Researcher: The target is the cell division protein ZapA from Chitinophagales: MSETISINVTIGDRMYPLKIRAEDQLMVRKAEQLINQKYGDFQLRFSGQEKLDYLAMSALMNVVDLMKEHSESDGAASMVKEKLLKASQLIADGLRKV

The starting antibody Fv is: VH: DVKLVESGGGLVKPGGSLKLSCAASGFTGSYPADSWVRQTPEKRLEWVAIISNSGEVKYYSDSVKGRFTISRDNAKNTLYLQMSSLKSEDTAMYYCTRNGISSDYYVYMDYWGQGTSVTVSS VL: DIQMTQSPASLSASVGETVTITCRASGNLNNYLAWYQQKQGKSPQLLVYNADNLADGVPSRFSGSGSGTQYSLKINSLQPEDFGSYYCQHYYNGIKTFGGGTKLEIK

A model of the two together, with the target as the first chain:
Amino acid sequence: MSETISINVTIGDRMYPLKIRAEDQLMVRKAEQLINQKYGDFQLRFSGQEKLDYLAMSALMNVVDLMKEHSESDGAASMVKEKLLKASQLIADGLRKV
Amino acid sequence: DVKLVESGGGLVKPGGSLKLSCAASGFTGSYPADSWVRQTPEKRLEWVAIISNSGEVKYYSDSVKGRFTISRDNAKNTLYLQMSSLKSEDTAMYYCTRNGISSDYYVYMDYWGQGTSVTVSS
Amino acid sequence: DIQMTQSPASLSASVGETVTITCRASGNLNNYLAWYQQKQGKSPQLLVYNADNLADGVPSRFSGSGSGTQYSLKINSLQPEDFGSYYCQHYYNGIKTFGGGTKLEIK
Repeated sequence: MSETISINVTIGDRMYPLKIRAEDQLMVRKAEQLINQKYGDFQLRFSGQEKLDYLAMSALMNVVDLMKEHSESDGAASMVKEKLLKASQLIADGLRKV
Repeated sequence: DVKLVESGGGLVKPGGSLKLSCAASGFTGSYPADSWVRQTPEKRLEWVAIISNSGEVKYYSDSVKGRFTISRDNAKNTLYLQMSSLKSEDTAMYYCTRNGISSDYYVYMDYWGQGTSVTVSS
Repeated sequence: DIQMTQSPASLSASVGETVTITCRASGNLNNYLAWYQQKQGKSPQLLVYNADNLADGVPSRFSGSGSGTQYSLKINSLQPEDFGSYYCQHYYNGIKTFGGGTKLEIK
């Protein structure tokens, strides 16, 4: 059984406590970095927008990047579509509860 | 402890070039952007340039646009300012700055280095 | 472009007094304004962000206030270590402009 650890992930200015498998930590930190880099890029380009809009644009552009990588025949297209659908649902659910 | 350390300042003639470096250490977590800010001999503060953490987004003040280039090397945790076509008006103390981890307004400066002096004189 | 006027340019006060420094803008800043302290021979340090939020480690005798086009930094019960220069900065709409500064001298 994989060890479960607790970490804090920061997205924009909000911290989210997560319980993850220890072996997933590096990948979760990379995802955090990718989201925050796009988020910060949009903040710099388009000042005065809502935080939700920065997050939505970050999610969109990261998804587009993943889709471009998979169109180069590296990985299964159906798995990417499934993950995108789940990520989109989680973002929608999080926004309603905030 | 977090630290920003500038280097590369000096005396240069008008029309010359100079490259400033800023080494960052002790920072953990995400931050949105870094800037160069300068302080003139008259003690006025002037923003010079800003670069996002990704390096994809850069802006310059009108006074340096076309002459200065901001860049970064995230593997080395280093920020750069390449200055060309230097004028006497560019004489200043140059500070490297960084927004803090919790900041959602990347244009204000949570952390400042000690500065490096640039003098442009005949 | 939004112009900033910081006043006074210099100020003398005694330890224990309360002082106020102001920044006025030619247009609405929507509280996108910061205050910095610079002690003699040192780099600037953040005091206040978003008009009224104290930065970490800043003593509670400092407070920021204001909205729209007028903003203030107040120092209650002035201490000897508060001597130095103070700058406001706006960051509305991607424009980054500093006020002209206020030199605070302790009597």

Where do they meet?

Modeller: On a helical stretch of ZapA bearing Gln37, Asp41, Gln43, Leu44 and Arg45, and the following loop with Ser47 and Gly48. Lys51 and Tyr54 lie nearby. Numbering is sequential along each chain; antibody residues are marked heavy or light, and all others are the target's. Every structure and outcome here is computed, not measured.

Researcher: The first step is heavy I50T. The isoleucine, in CDR-H2, packs against Leu44.

Modeller: It is predicted to be deleterious, with no reliable pose. Threonine is smaller and more polar, so it probably covers the leucine less well.

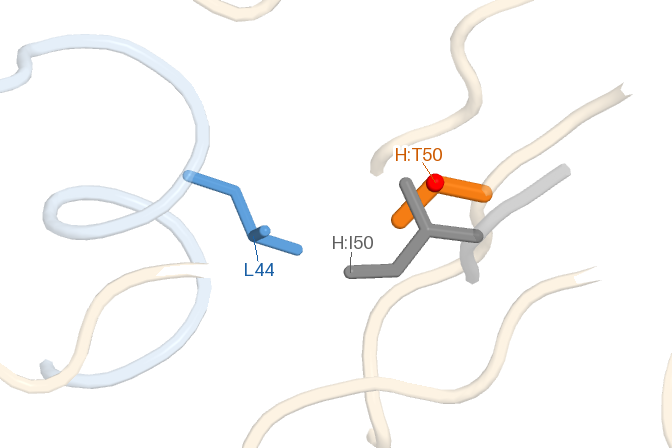
Heavy I50T beside Leu44, with the old side chain gray, the new one orange and target residues blue. Dashes in these pictures mark polar contacts in a single prediction; the discussion ignores those that don't recur across predictions.

Researcher: What about light G94T? This CDR-L3 glycine hydrogen-bonds to Ser47 through its backbone.

Modeller: The model finds it less likely to bind and cannot place it confidently. A branched side chain may restrict the backbone shape that bond needs.

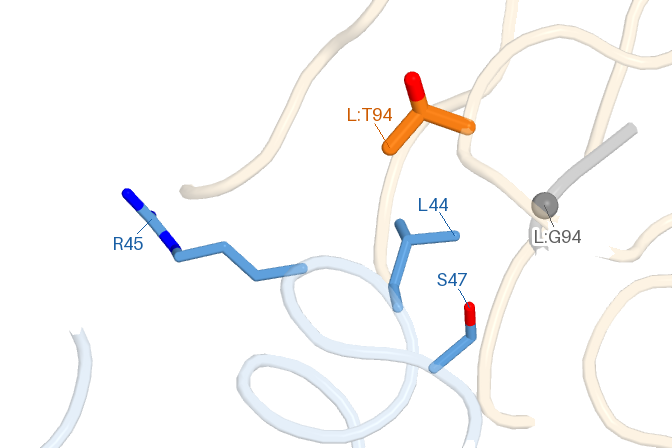
Light G94T with Leu44, Arg45 and Ser47.

Researcher: Next is heavy V57M/heavy Y106M/light Y32Q. The valine rests on Asp41, Leu44 and Arg45. Heavy Tyr106, in CDR-H3, lies against Gln43 and Leu44 and hydrogen-bonds to their backbone, while light Tyr32 grazes Gly48.

Modeller: Together they are expected to reduce affinity, and the pose is uncertain. Methionine lacks tyrosine's hydroxyl, but any of the three could be responsible.

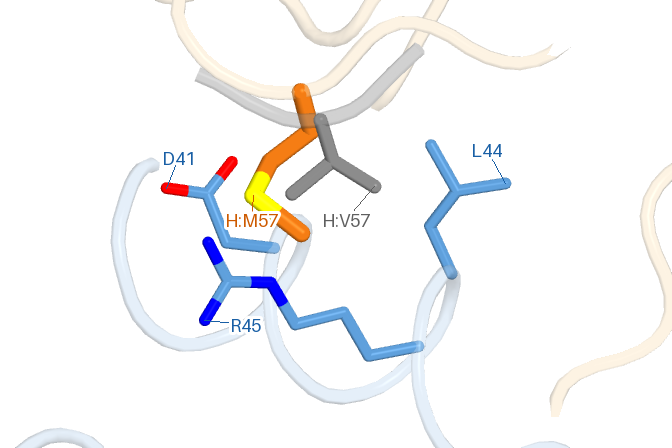
Heavy V57M overlaid on the parent pose, with Asp41, Leu44 and Arg45.

Researcher: And heavy S52L/E56F? The serine hydrogen-bonds to Asp41; the glutamate only brushes Asp41 and Arg45.

Modeller: The pair is predicted to be damaging, with no trustworthy placement. Two bulky hydrophobes plausibly suit this charged patch poorly.

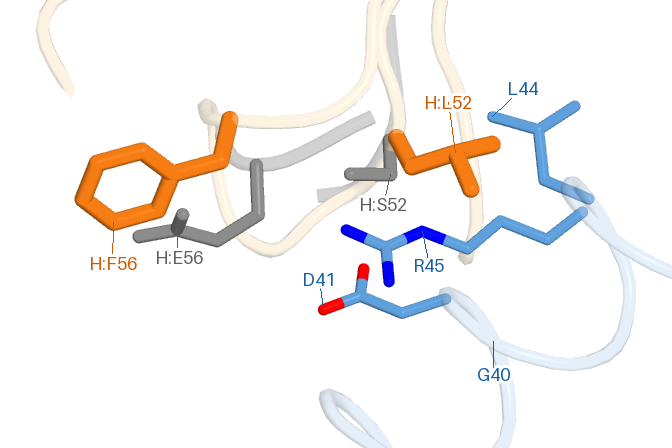
Heavy S52L/E56F overlaid on the parent pose, with Gly40, Asp41, Leu44 and Arg45.

Researcher: Heavy S102V replaces a CDR-H3 serine that just reaches Asp13.

Modeller: That is predicted to be deleterious, leaving the pose unresolved. So faint a contact does not explain the loss.

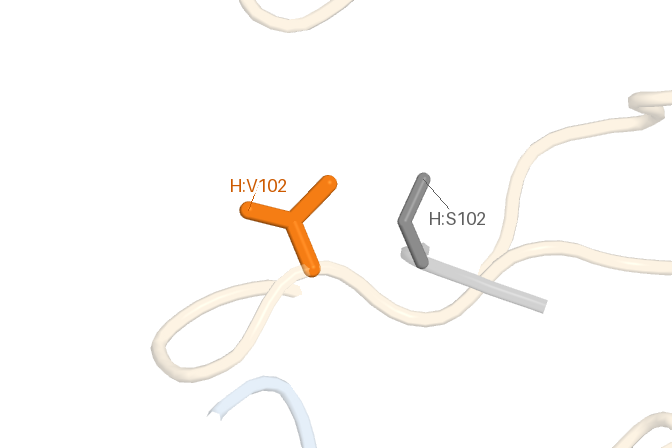
Heavy S102V overlaid on the parent pose, with no target residue close enough to draw.

Researcher: How does heavy S52A fare, changing only the serine bonded to Asp41?

Modeller: It is expected to reduce affinity, and no dependable pose emerges. Alanine removes just the hydroxyl, which suggests that the hydrogen bond to the carboxylate matters.

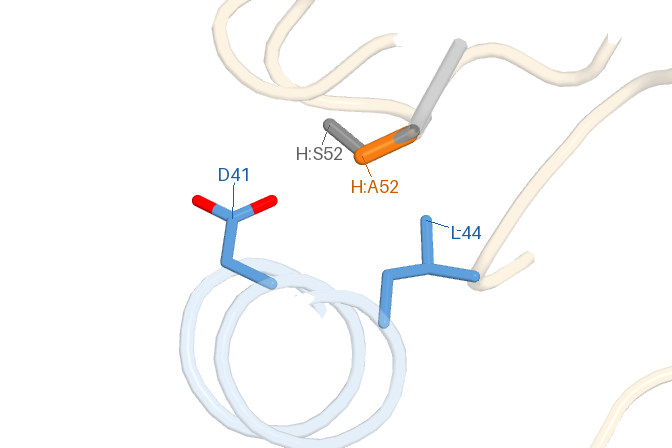
Heavy S52A with Asp41 and Leu44.

Researcher: Now heavy E56Y/Y59L/Y106L. The glutamate skims Asp41 and Arg45, both tyrosines contact Leu44, and heavy Tyr106 also bonds to the target backbone.

Modeller: This variant is less likely to bind, by the model, and its placement is unclear. Leucines may replace neither the rings' broad surfaces nor that bonding, though the effects cannot be separated.

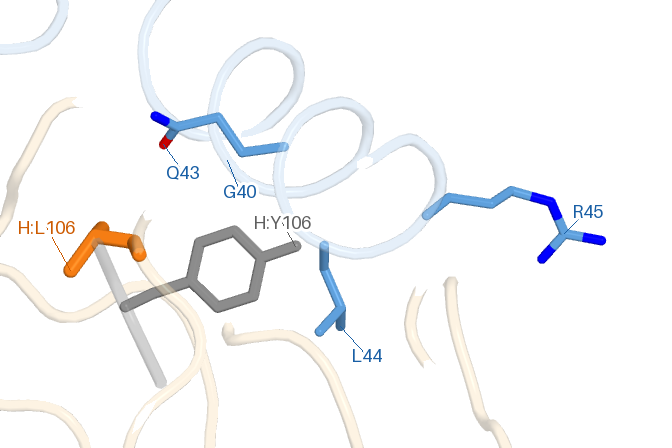
Heavy Y106L with Gly40, Gln43, Leu44 and Arg45.

Researcher: Heavy N53W/Y59V/Y106T changes the same tyrosines, plus an asparagine that hydrogen-bonds to Gln37.

Modeller: The prediction is damaging, without a credible pose. Smaller side chains around Leu44 or the loss of the asparagine's amide could account for it.

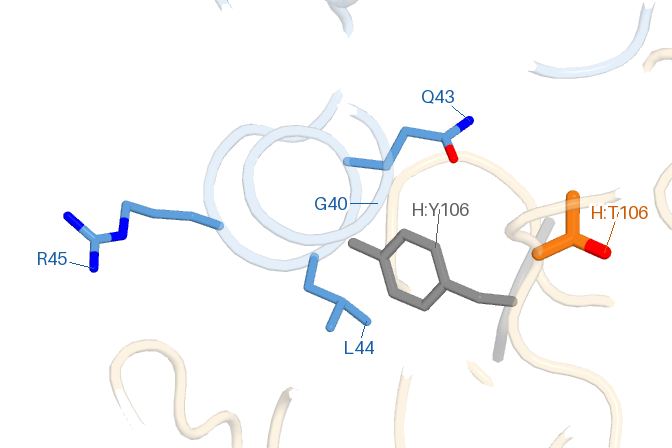
Heavy Y106T with Gly40, Gln43, Leu44 and Arg45.

Researcher: What of heavy Y105G? This CDR-H3 tyrosine has no consistent contact with ZapA.

Modeller: It is predicted to be beneficial and becomes the parent sequence. The pose shifts: the glycine lightly touches Gln43, Ser47 and Tyr54, and heavy Ile101 now packs against Gln43. Heavy Ser30 loses its contacts with Asn36, and heavy Asp104 its salt bridge to Lys51. Removing the ring probably lets the loop settle closer.

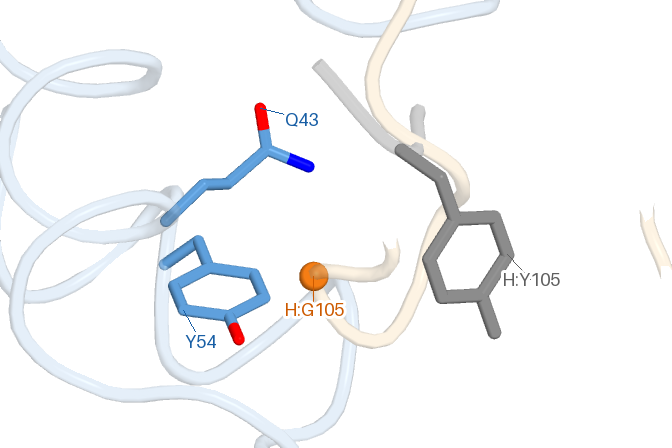
Heavy Y105G with Gln43 and Tyr54, the old binder overlaid on the new pose.

Researcher: Then heavy E56V/V57Q/G105L. The glutamate grazes Asp41 and Arg45, the valine covers those and Leu44, and the glycine sits by Gln43, Ser47 and Tyr54.

Modeller: They are expected to reduce affinity sharply, and the model settles on no pose. Restored bulk at heavy 105 may obstruct the loop, though the CDR-H2 substitutions could also contribute.

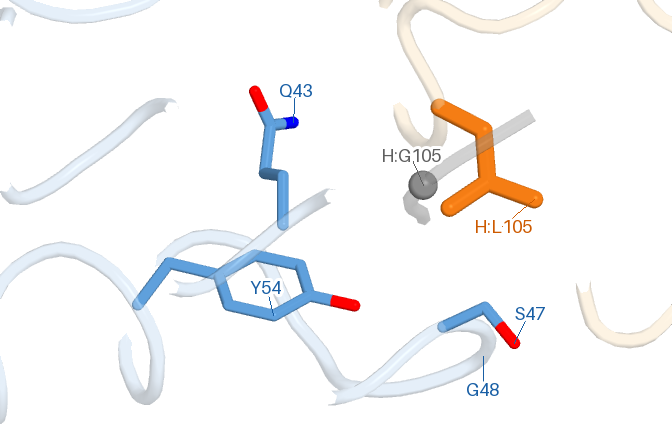
Heavy G105L with Gln43, Ser47, Gly48 and Tyr54.

Researcher: Light Y91L alters a CDR-L3 tyrosine in faint contact with Leu44 and Ser47.

Modeller: It is predicted to be neutral, so the parent sequence stays. The leucine makes no lasting contact, suggesting that the ring contributes little at this stage.

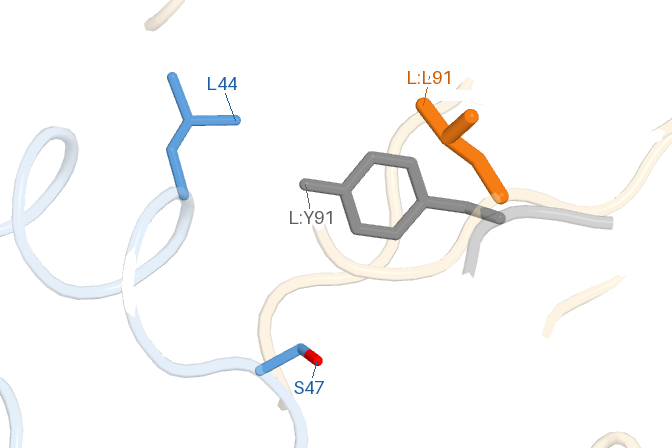
Light Y91L with Leu44 and Ser47.

Researcher: And heavy S54L/I101E? The serine lies against Gln37 and hydrogen-bonds to Asp41; the isoleucine rests on Gln43.

Modeller: The model rates this strongly deleterious, with no firm pose. Leucine cannot bond to Asp41, and glutamate may bring an unpaired charge into the interface.

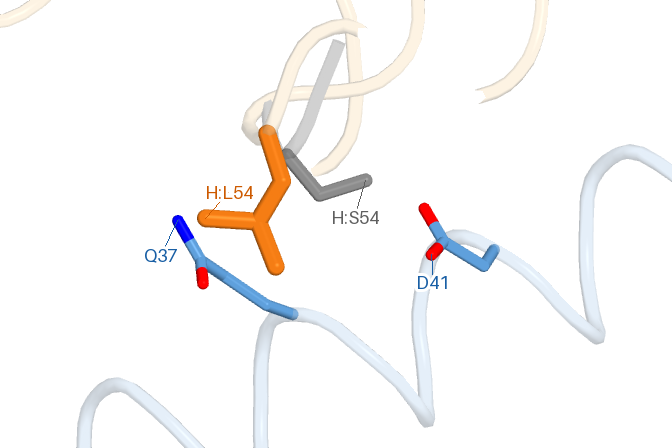
Heavy S54L overlaid on the parent pose, with Gln37 and Asp41.

Researcher: Consider heavy S52D/D104W. The serine bonds to Asp41. The aspartate packs against Gly48, and its backbone hydrogen-bonds to Tyr54 and to Gly48's backbone.

Modeller: That is predicted to be highly damaging, and the pose is undetermined. A carboxylate facing Asp41 should repel it, and tryptophan may crowd the target loop.

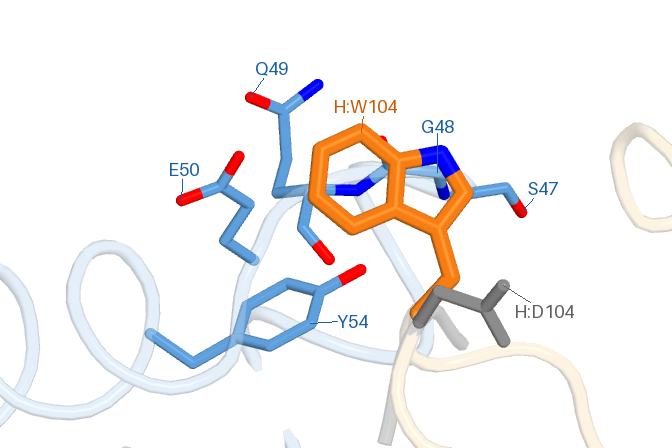
Heavy D104W overlaid on the parent pose, with Ser47, Gly48, Gln49, Glu50 and Tyr54.

Researcher: Heavy S54Q/I101H/S102Q comes next. Heavy Ser54 contacts Gln37 and Asp41, while the other two meet Gln43, the isoleucine by packing and the serine through a backbone hydrogen bond.

Modeller: It is far less likely to bind, by the model, with no convincing placement. All three replacements can hydrogen-bond, so their size or shape may be the difficulty.

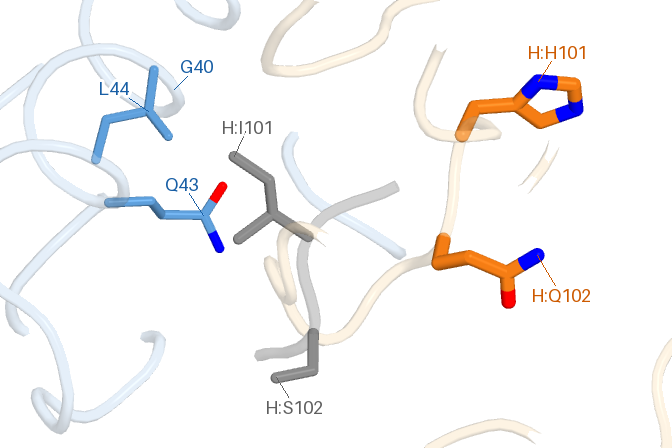
Heavy I101H/S102Q overlaid on the parent pose, with Gly40, Gln43 and Leu44.

Researcher: What about heavy I50S/heavy I51V/light Y91N? Heavy Ile50 packs against Leu44, the other two graze it, and the tyrosine also brushes Ser47.

Modeller: A large drop in affinity is expected, and the pose is unreliable. Thinner hydrophobic cover for Leu44 is a likely cause, consistent with heavy I50T.

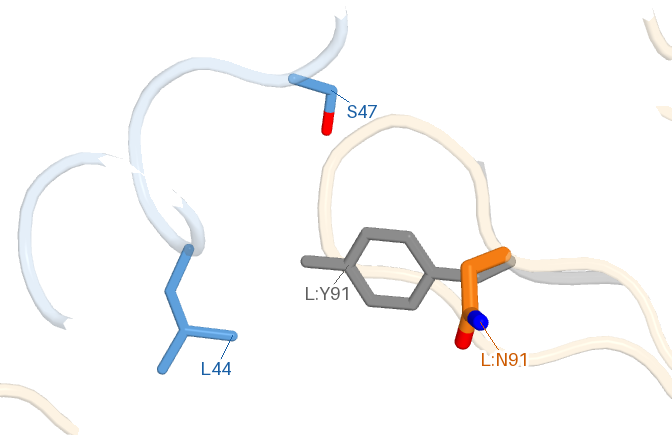
Light Y91N overlaid on the parent pose, with Leu44 and Ser47.

Researcher: Heavy I50F puts a ring where the isoleucine meets Leu44.

Modeller: It is predicted to be severely deleterious and cannot be placed with confidence. With smaller and larger replacements both losing, this position seems to need isoleucine's shape as well as its hydrophobicity.

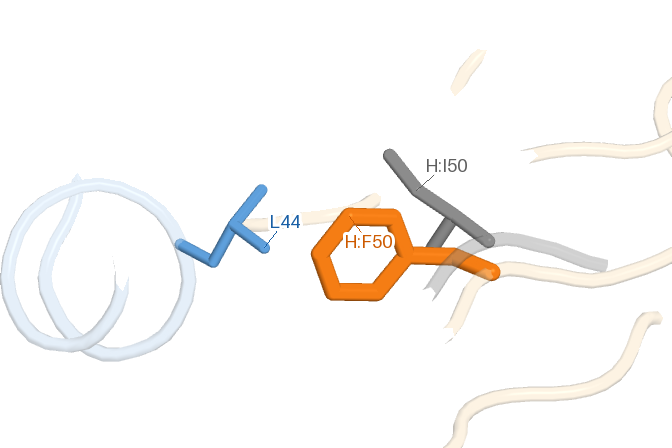
Heavy I50F overlaid on the parent pose, with Leu44.

Researcher: Now heavy D104S/light Y92H. The aspartate touches Gly48 and bonds through its backbone to Gly48 and Tyr54; the tyrosine has no regular contact.

Modeller: The pair is expected to enhance affinity greatly, and both enter the parent sequence. The serine keeps both backbone bonds, and the histidine packs against Ser47, as heavy Tyr106 now does. New backbone hydrogen bonds join heavy Ser103 to Gln43 and heavy Gly105 to Ser47, while heavy Tyr59 loses its packing with Leu44. Shedding a charge that no longer pairs with Lys51 may help, but neither substitution is assessed alone.

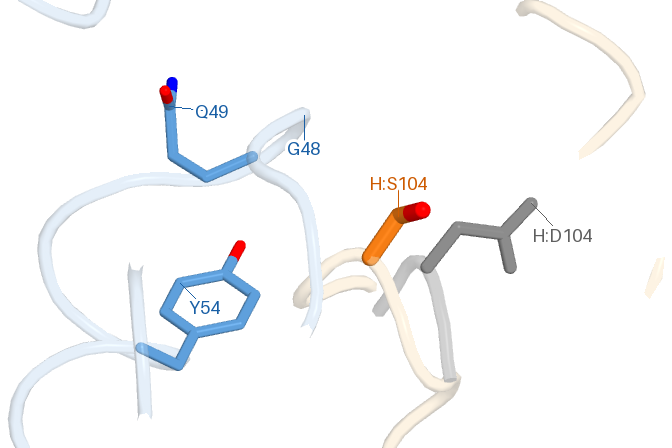
Heavy D104S with Gly48, Gln49 and Tyr54.

Researcher: And heavy I101S/heavy V107F/light K96T? The isoleucine now packs against Gln43 and Leu44, the valine just touches Leu44, and the lysine makes no stable contact.

Modeller: This is predicted to be advantageous, and all three are kept. The serine hydrogen-bonds to Gln43, the phenylalanine covers Gln43 and Leu44, and the threonine remains out of steady contact. Light Tyr91 gains packing with Leu44 while heavy Ala33 loses it. The ring plausibly takes over the isoleucine's packing as the serine adds a polar partner, though the credit cannot be divided.

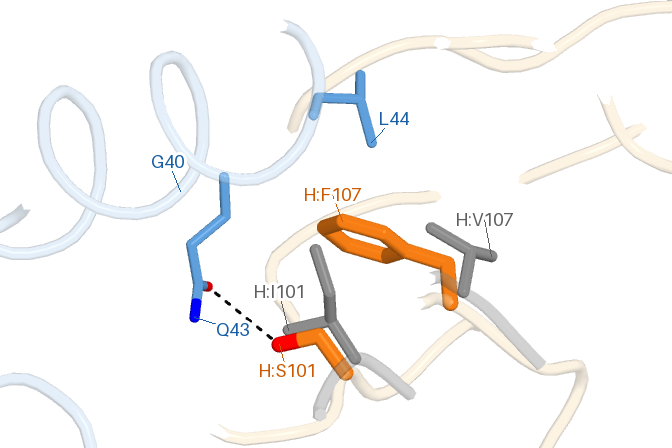
Heavy I101S/V107F with Gly40, Gln43 and Leu44.

Researcher: Which design is best overall?

Modeller: The one carrying heavy I101S/D104S/Y105G/V107F and light Y92H/K96T. It has a confidently modelled interface and is predicted to be far more likely to bind than the start: VH: DVKLVESGGGLVKPGGSLKLSCAASGFTGSYPADSWVRQTPEKRLEWVAIISNSGEVKYYSDSVKGRFTISRDNAKNTLYLQMSSLKSEDTAMYYCTRNGSSSSGYFYMDYWGQGTSVTVSS VL: DIQMTQSPASLSASVGETVTITCRASGNLNNYLAWYQQKQGKSPQLLVYNADNLADGVPSRFSGSGSGTQYSLKINSLQPEDFGSYYCQHYHNGITTFGGGTKLEIK

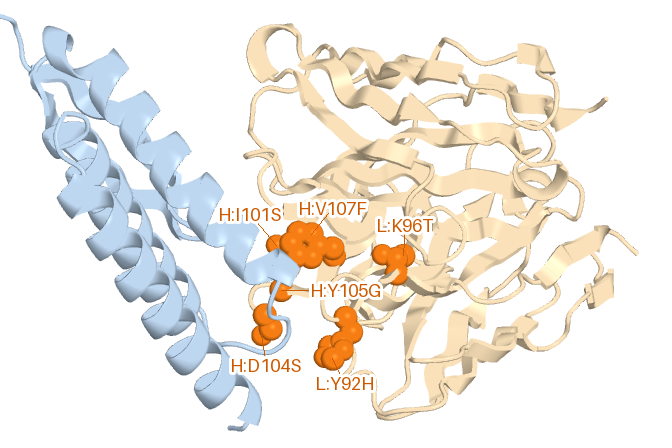
The final complex, with the target pale blue, the binder pale orange and side chains that differ from the start as orange spheres.

Researcher: So what does this target want from a binder?

Modeller: The predictions favor a well-fitted hydrophobic surround for Leu44: heavy Ile50, Val57, Tyr59 and Phe107, with light Tyr91. They favor small, neutral polar side chains along the helix, with heavy Ser52 and Ser54 bonding to Asp41, heavy Asn53 to Gln37 and heavy Ser101 to Gln43. Small residues at heavy 102 to 105 appear to let the backbone bond to Gln43, Ser47, Gly48 and Tyr54, while heavy Tyr106 and light His92 and Asn93 gather around Ser47.

They argue against resizing heavy Ile50, removing the hydroxyl of heavy Ser52, or putting a branched side chain at light 94 or heavy 102. A ring at heavy 105 also fares worse than glycine. With less certainty, since these come only in combinations, they disfavor negative charge facing Asp41, bulk at heavy 54 or 104, and replacing heavy Tyr106.